Student: The target is the bacterial cell shape determination protein CcmA, with this sequence: MFQSKKTNNSISSILGPEIKIEGNINAKGDLLIYGEVTGDVNSEGTINSSKGSLVQGNLTAENASIHGKITGDLSIKNKVILGKNSHLEGNLEAAIITIEEGAKFDGMCHMIREEKQDKKIQSIHDANFSTKNETA

The starting minibinder is: NNSGRRNLTLPIKKKIEGGKAKLFVTEIDEDGNKKERVKETPAKKKYTKKDIDEVAEEIMKQLEKDFTKDQRELVRGLVMVQLSKPN

A model of the two together, with the target as the first chain:
Amino acid sequence: MFQSKKTNNSISSILGPEIKIEGNINAKGDLLIYGEVTGDVNSEGTINSSKGSLVQGNLTAENASIHGKITGDLSIKNKVILGKNSHLEGNLEAAIITIEEGAKFDGMCHMIREEKQDKKIQSIHDANFSTKNETA
Amino acid sequence: NNSGRRNLTLPIKKKIEGGKAKLFVTEIDEDGNKKERVKETPAKKKYTKKDIDEVAEEIMKQLEKDFTKDQRELVRGLVMVQLSKPN
Repeated sequence: MFQSKKTNNSISSILGPEIKIEGNINAKGDLLIYGEVTGDVNSEGTINSSKGSLVQGNLTAENASIHGKITGDLSIKNKVILGKNSHLEGNLEAAIITIEEGAKFDGMCHMIREEKQDKKIQSIHDANFSTKNETA
Repeated sequence: NNSGRRNLTLPIKKKIEGGKAKLFVTEIDEDGNKKERVKETPAKKKYTKKDIDEVAEEIMKQLEKDFTKDQRELVRGLVMVQLSKPN
């Protein structure tokens, strides 16, 4: 909803479905990927990948909405959505991670929570564990 | 006092062994020690939404009692992904 006022001169970039890029991409605004990228993709905004897109490399962004295939790690500051057509092979790091039915994901997932809402967080990691060994 | 410490790191992997689907859940404690836990469920070619929810709830019970809503949704998504993989 608040998606535009902040960077009036920022350029949203669209990589069409028949484009293949080899190299790193650095964008200050939002980036829509319909084609293929081999290399790292960095955006200060949101990266949206479309069904049928391919990215081989690491992605860094504020938010990501993934609906294509990515081979590499995602380092996202805030929110990631793995849509029903997504296929992620690599590690995922974000504050909020949503995995929709149909998404494919093979890798490690790290939820980062470092700011924003920090309620009962500090009290969790200590008092809760007696040794829990499950025997089948 | 744990800069960079993440609240939850939960790799979940599935292996089929002897008619059972074994979900390997790796828990990383505050000291950085890794502890691997195994949750077993009957092996199936197709898991229903109920199957996925039940497995996810059992895993969460065994790990921590106070998962946030976002954490609970993540665990469910991870279980769903692993159980939906072909064998």

Tutor: The structures and binding effects here, however plausible, are computed rather than measured.

Student: Binder R6, in strand 1, grazes target M111 and I112. Is R6A predicted to bind better, worse or the same?

Tutor: About the same, so the starting design remains the current lead. The pose shifts and alanine rests against target R113, suggesting that arginine's side chain contributes little.

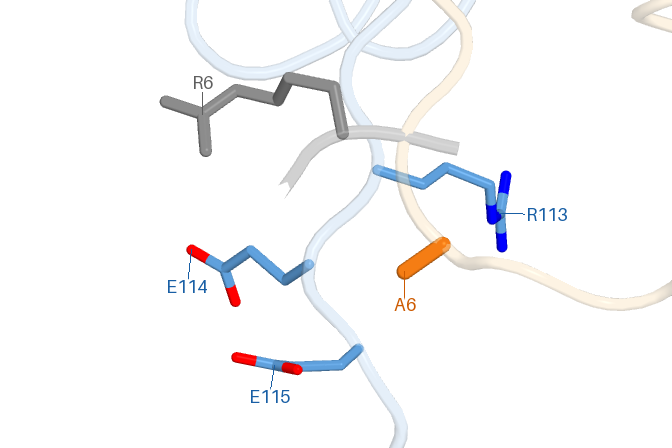
R6A near target R113, E114 and E115, with the old side chain gray, the new one orange and target residues blue. In every panel, a dashed line is a polar contact in that particular model; the description keeps to bonds found in a majority of the models.

Student: K35, in binder strand 3, has no steady target contact. Does K35Q reduce predicted affinity?

Tutor: No, it leaves it about as is, and we keep lysine. The pose moves, but glutamine finds no lasting partner either.

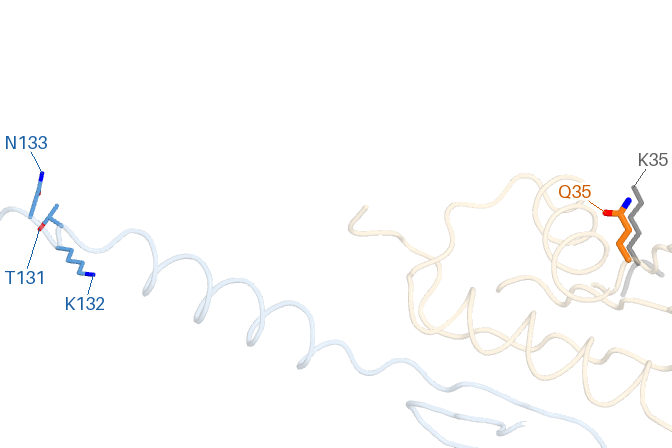
K35Q with target T131, K132 and N133.

Student: In binder helix 2, D70 brushes target I96 and M111, while L78 packs against target I99, F105 and C109. Any predicted benefit from D70W with L78V?

Tutor: None. The pair is a liability and is dropped. No reliable pose emerges. Shorter valine may underfill that hydrophobic patch, but this design cannot separate the swaps.

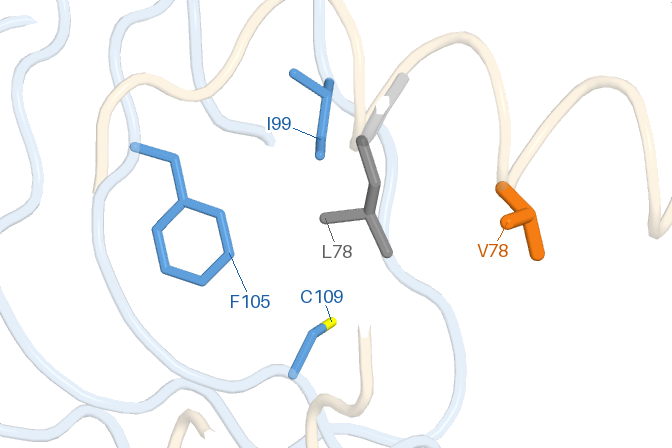
L78V, overlaid on the earlier pose, with target I99, F105 and C109.

Student: Back at binder R6, lightly touching target M111 and I112, does R6L give the target a stronger partner?

Tutor: No, an equivalent one in the predictions, so the current lead stands. In a shifted pose, leucine only skims target R113, and binder N7 settles against target H110. A greasy side chain seems to offer nothing extra here.

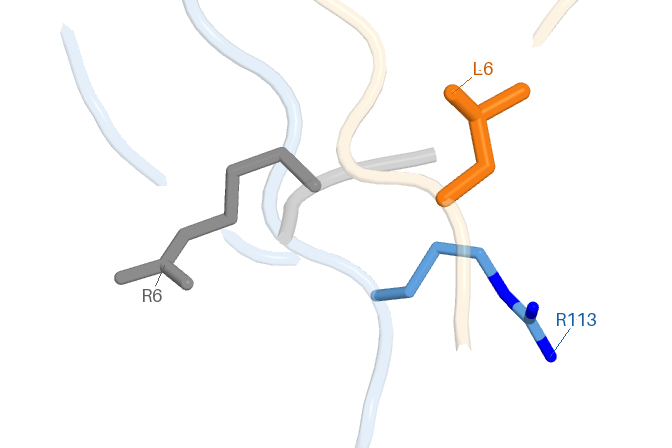
R6L with target R113.

Student: Briefly: R6K, replacing that same loosely engaged arginine, and binding?

Tutor: It improves predicted binding and becomes the current lead. The pose shifts, and K6 makes a backbone hydrogen bond with target R113. That probably extends the pairing between binder and target strands, though it doesn't explain why lysine does so when alanine and leucine don't.

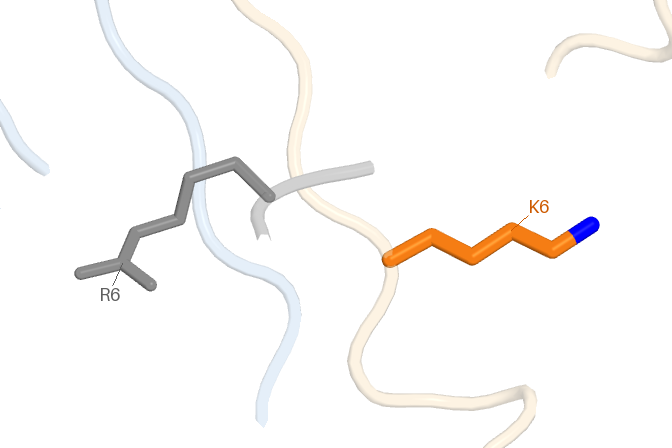
R6K, with no target residue close enough to draw.

Student: G77, in binder helix 2, just reaches target I99. Is G77Q enhancing, neutral or detrimental?

Tutor: Strongly detrimental in the predictions, so glycine stays. The complex has no trustworthy pose. Glycine's lack of a side chain probably lets the helix lie close to the target, leaving no room for glutamine.

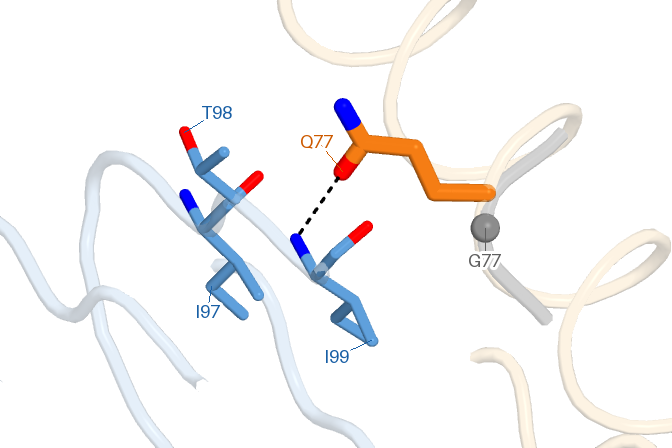
G77Q with target I97, T98 and I99.

Student: Binder T9, in strand 1, hydrogen-bonds to target H110, while E27, in strand 2, has no steady contact. Is T9S with E27M better, worse or the same?

Tutor: Better, by prediction, and both join the current lead. S9 only grazes target M108, C109 and H110, M27 stays unengaged, and binder R5 now packs against target I112. These contacts don't clearly explain the gain, and neither swap can take the credit alone.

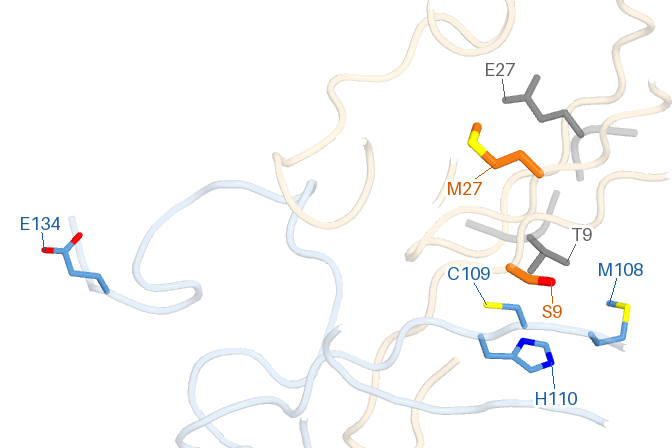
T9S and E27M with target M108, C109, H110 and E134.

Student: In binder strand 1, L10 brushes target C109 and K13 brushes target D106. Does L10Q with K13R reduce affinity?

Tutor: Yes, predicted affinity falls sharply, and both are discarded. No dependable pose remains. Arginine preserves the charge, so I suspect the loss of hydrophobic leucine, but the pair leaves that unproven.

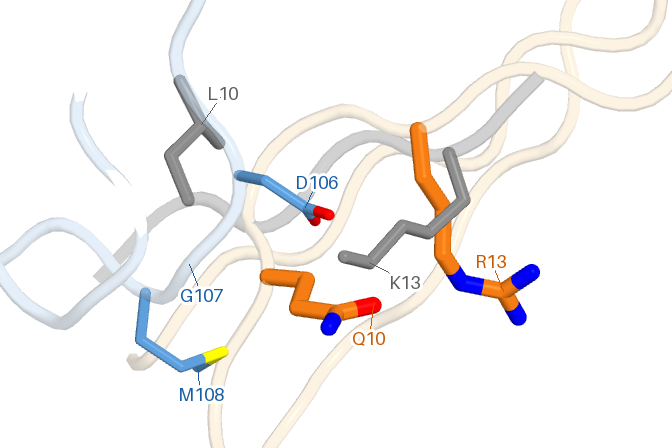
L10Q and K13R, overlaid on the earlier pose, with target D106, G107 and M108.

Student: N7, in binder strand 1, lies against target I112. Any benefit from N7T?

Tutor: Yes, a predicted benefit, and it enters the current lead. Threonine packs against the same isoleucine. Its branched side chain favors strand geometry, which may steady this segment.

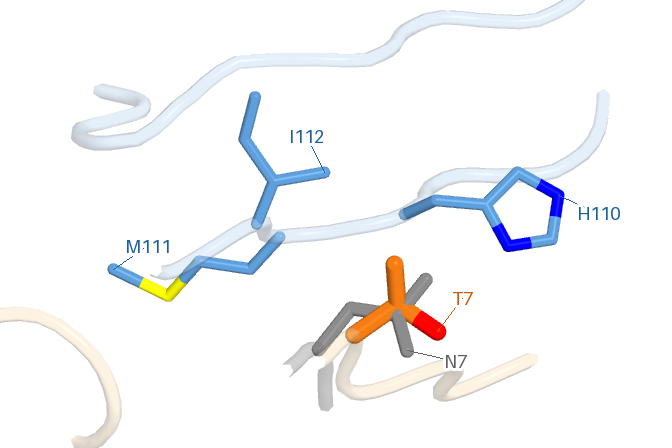
N7T with target H110, M111 and I112.

Student: Binder loop residue T68 contacts target A136, and V81, in helix 2, contacts target F105. Does T68I with V81L make a stronger partner?

Tutor: No, a much weaker one in the predictions, so neither stays. The pose becomes uncertain. Leucine could crowd F105, or the loop could need polar threonine; either swap might be responsible.

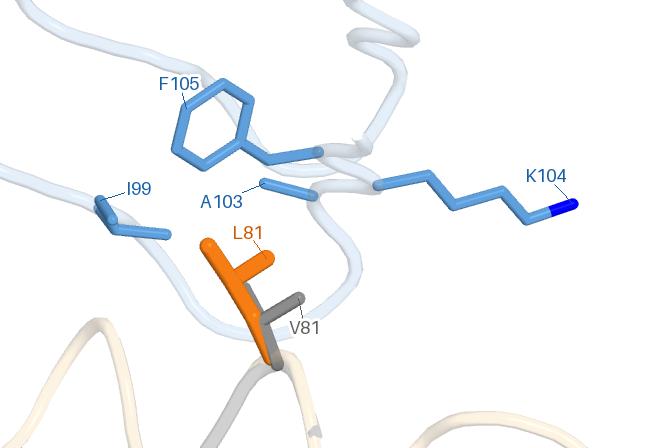
V81L, overlaid on the earlier pose, with target I99, A103, K104 and F105.

Student: Binder D70 now packs against target I96 and M111. Briefly: D70W alone and binding?

Tutor: Essentially no predicted effect, so aspartate stays. Tryptophan touches the same residues, while binder G4 loses its backbone hydrogen bond with target E115, and binder R5 its salt bridge with target E93. This tolerance points toward L78V as the problem in the earlier pair, although the current lead has changed since.

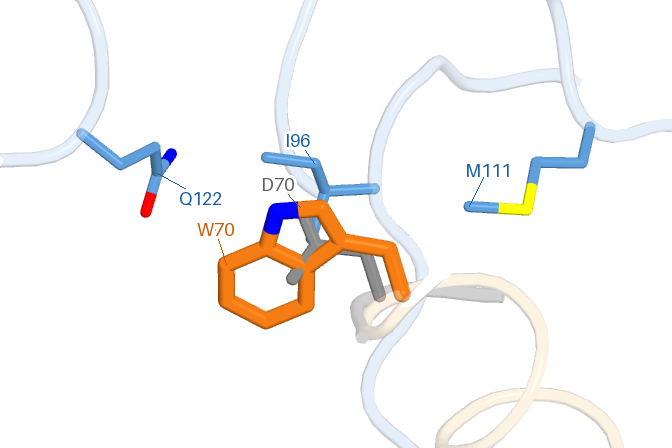
D70W with target I96, M111 and Q122.

Student: Binder R5, in strand 1, has that salt bridge with target E93, and loop residue K46 grazes target E101. How would you classify R5D with K46R?

Tutor: Detrimental to predicted affinity, so we keep neither. The pose shifts, both new residues lack steady contacts, and binder G4's backbone bond with target E115 disappears. Aspartate plausibly repels E93, though K46R may contribute.

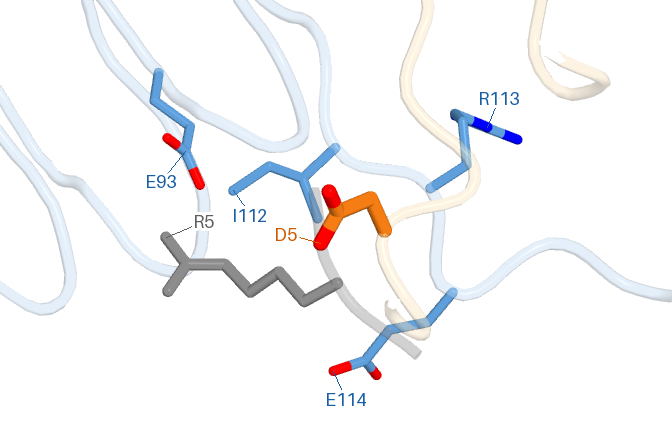
R5D with target E93, I112, R113 and E114.

Student: P11, in binder strand 1, sits against target M108. Is P11M better, worse or the same?

Tutor: Far better in the predictions, and it becomes the current lead. Methionine covers target G107 and M108. Binder L10 gains a backbone hydrogen bond with target C109, binder S9 hydrogen-bonds to target H110, and binder E30 forms a salt bridge with target R113. Proline constrains the backbone, so removing it probably lets the strands pair further, while methionine adds nonpolar contact.

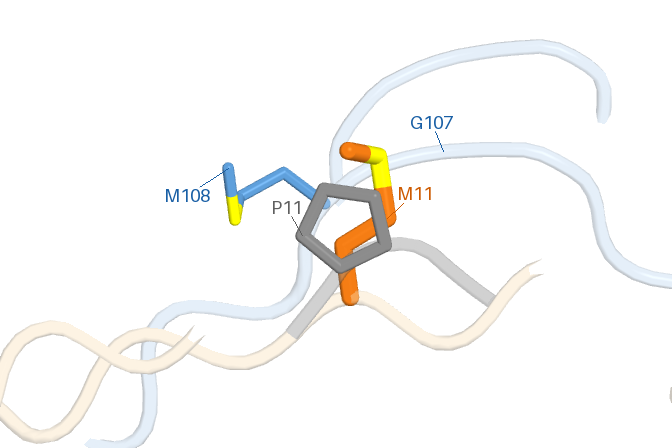
P11M with target G107 and M108.

Student: Binder D70 is now only lightly touching target I96 and M111. Does D70N reduce affinity?

Tutor: No, predicted affinity holds about level, and the current lead stands. Asparagine packs against both residues. As with tryptophan, removing the negative charge seems to matter little.

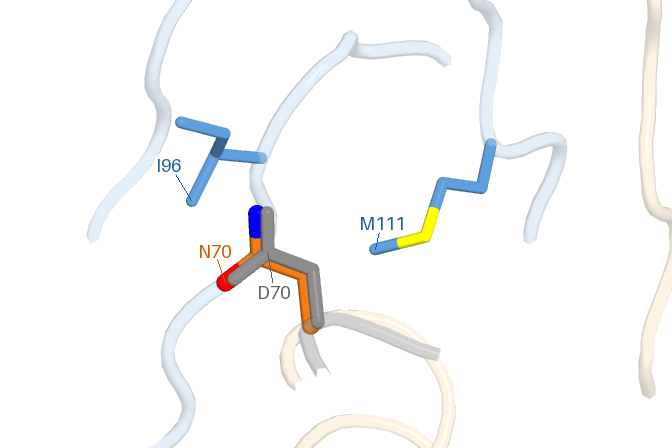
D70N with target I96 and M111.

Student: Binder L10 has that backbone bond with target C109. Any benefit from L10F?

Tutor: No predicted benefit, no harm, so leucine stays. Phenylalanine preserves the bond, while binder K6 gains packing against target R113 and a salt bridge with target E115. Another hydrophobic residue apparently serves here, and added contacts need not improve a design.

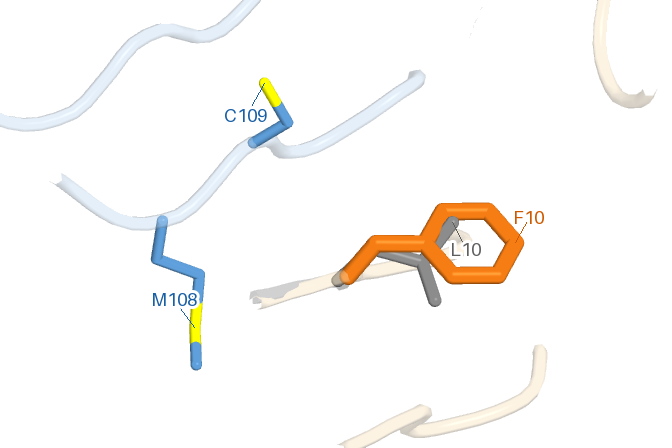
L10F with target M108 and C109.

Student: Binder R5 pairs with target E93 and rests on target I112, while binder K6 bonds to target R113's backbone. Does R5K with K6R make a stronger partner?

Tutor: No, a comparable one by prediction, so neither is kept. K5 retains I112 but loses the salt bridge. R6 keeps the backbone bond and packs against target E115, but brings its positive charge near R113. These changes may offset each other, and neither that salt bridge nor lysine at position 6 looks indispensable.

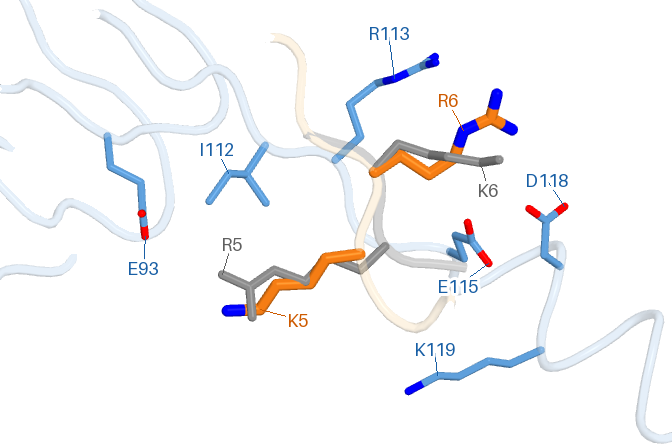
R5K and K6R with target E93, I112, R113 and E115.

Student: Which design is best overall?

Tutor: The one carrying R6K, N7T, T9S, P11M and E27M. It has a confidently modelled interface and is predicted to bind far better than the start.

Its sequence is: NNSGRKTLSLMIKKKIEGGKAKLFVTMIDEDGNKKERVKETPAKKKYTKKDIDEVAEEIMKQLEKDFTKDQRELVRGLVMVQLSKPN

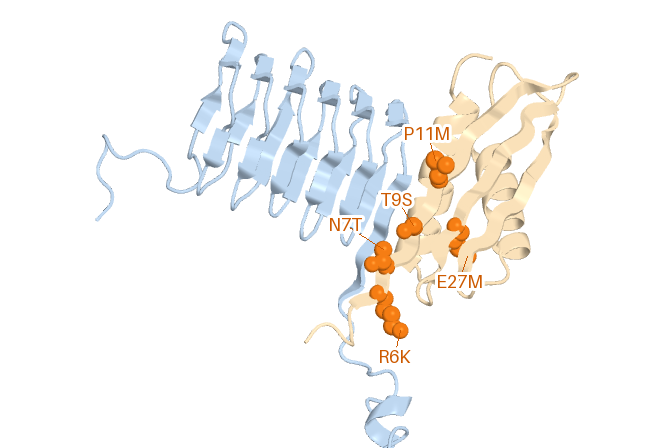
The final complex, target pale blue and binder pale orange, with side chains that differ from the start as orange spheres.

Student: What does this target want from a binder?

Tutor: The predictions favor a paired strand beside a hydrophobic helix face. Binder G4, K6, L8 and L10 make backbone hydrogen bonds with target E115, R113, M111 and C109, respectively. Along that strand, they favor threonine at 7, a small hydroxyl side chain at 9 near target H110, a hydrophobic residue at 10, and methionine over proline at 11.

On the helix, binder L74, L78, M80 and V81 supply nonpolar side chains to the patch formed by target I97, I99, F105, C109 and M111, while position 70 is permissive. Complementary charges complete the modelled interface: binder R5, E30 and K85 meet target E93, R113 and D106.

The clearest things to avoid are proline at binder position 11 and a bulky replacement for G77. The predictions also caution against resizing L78 or V81, making position 10 polar, or putting an acid at 5, though those warnings come only from paired swaps.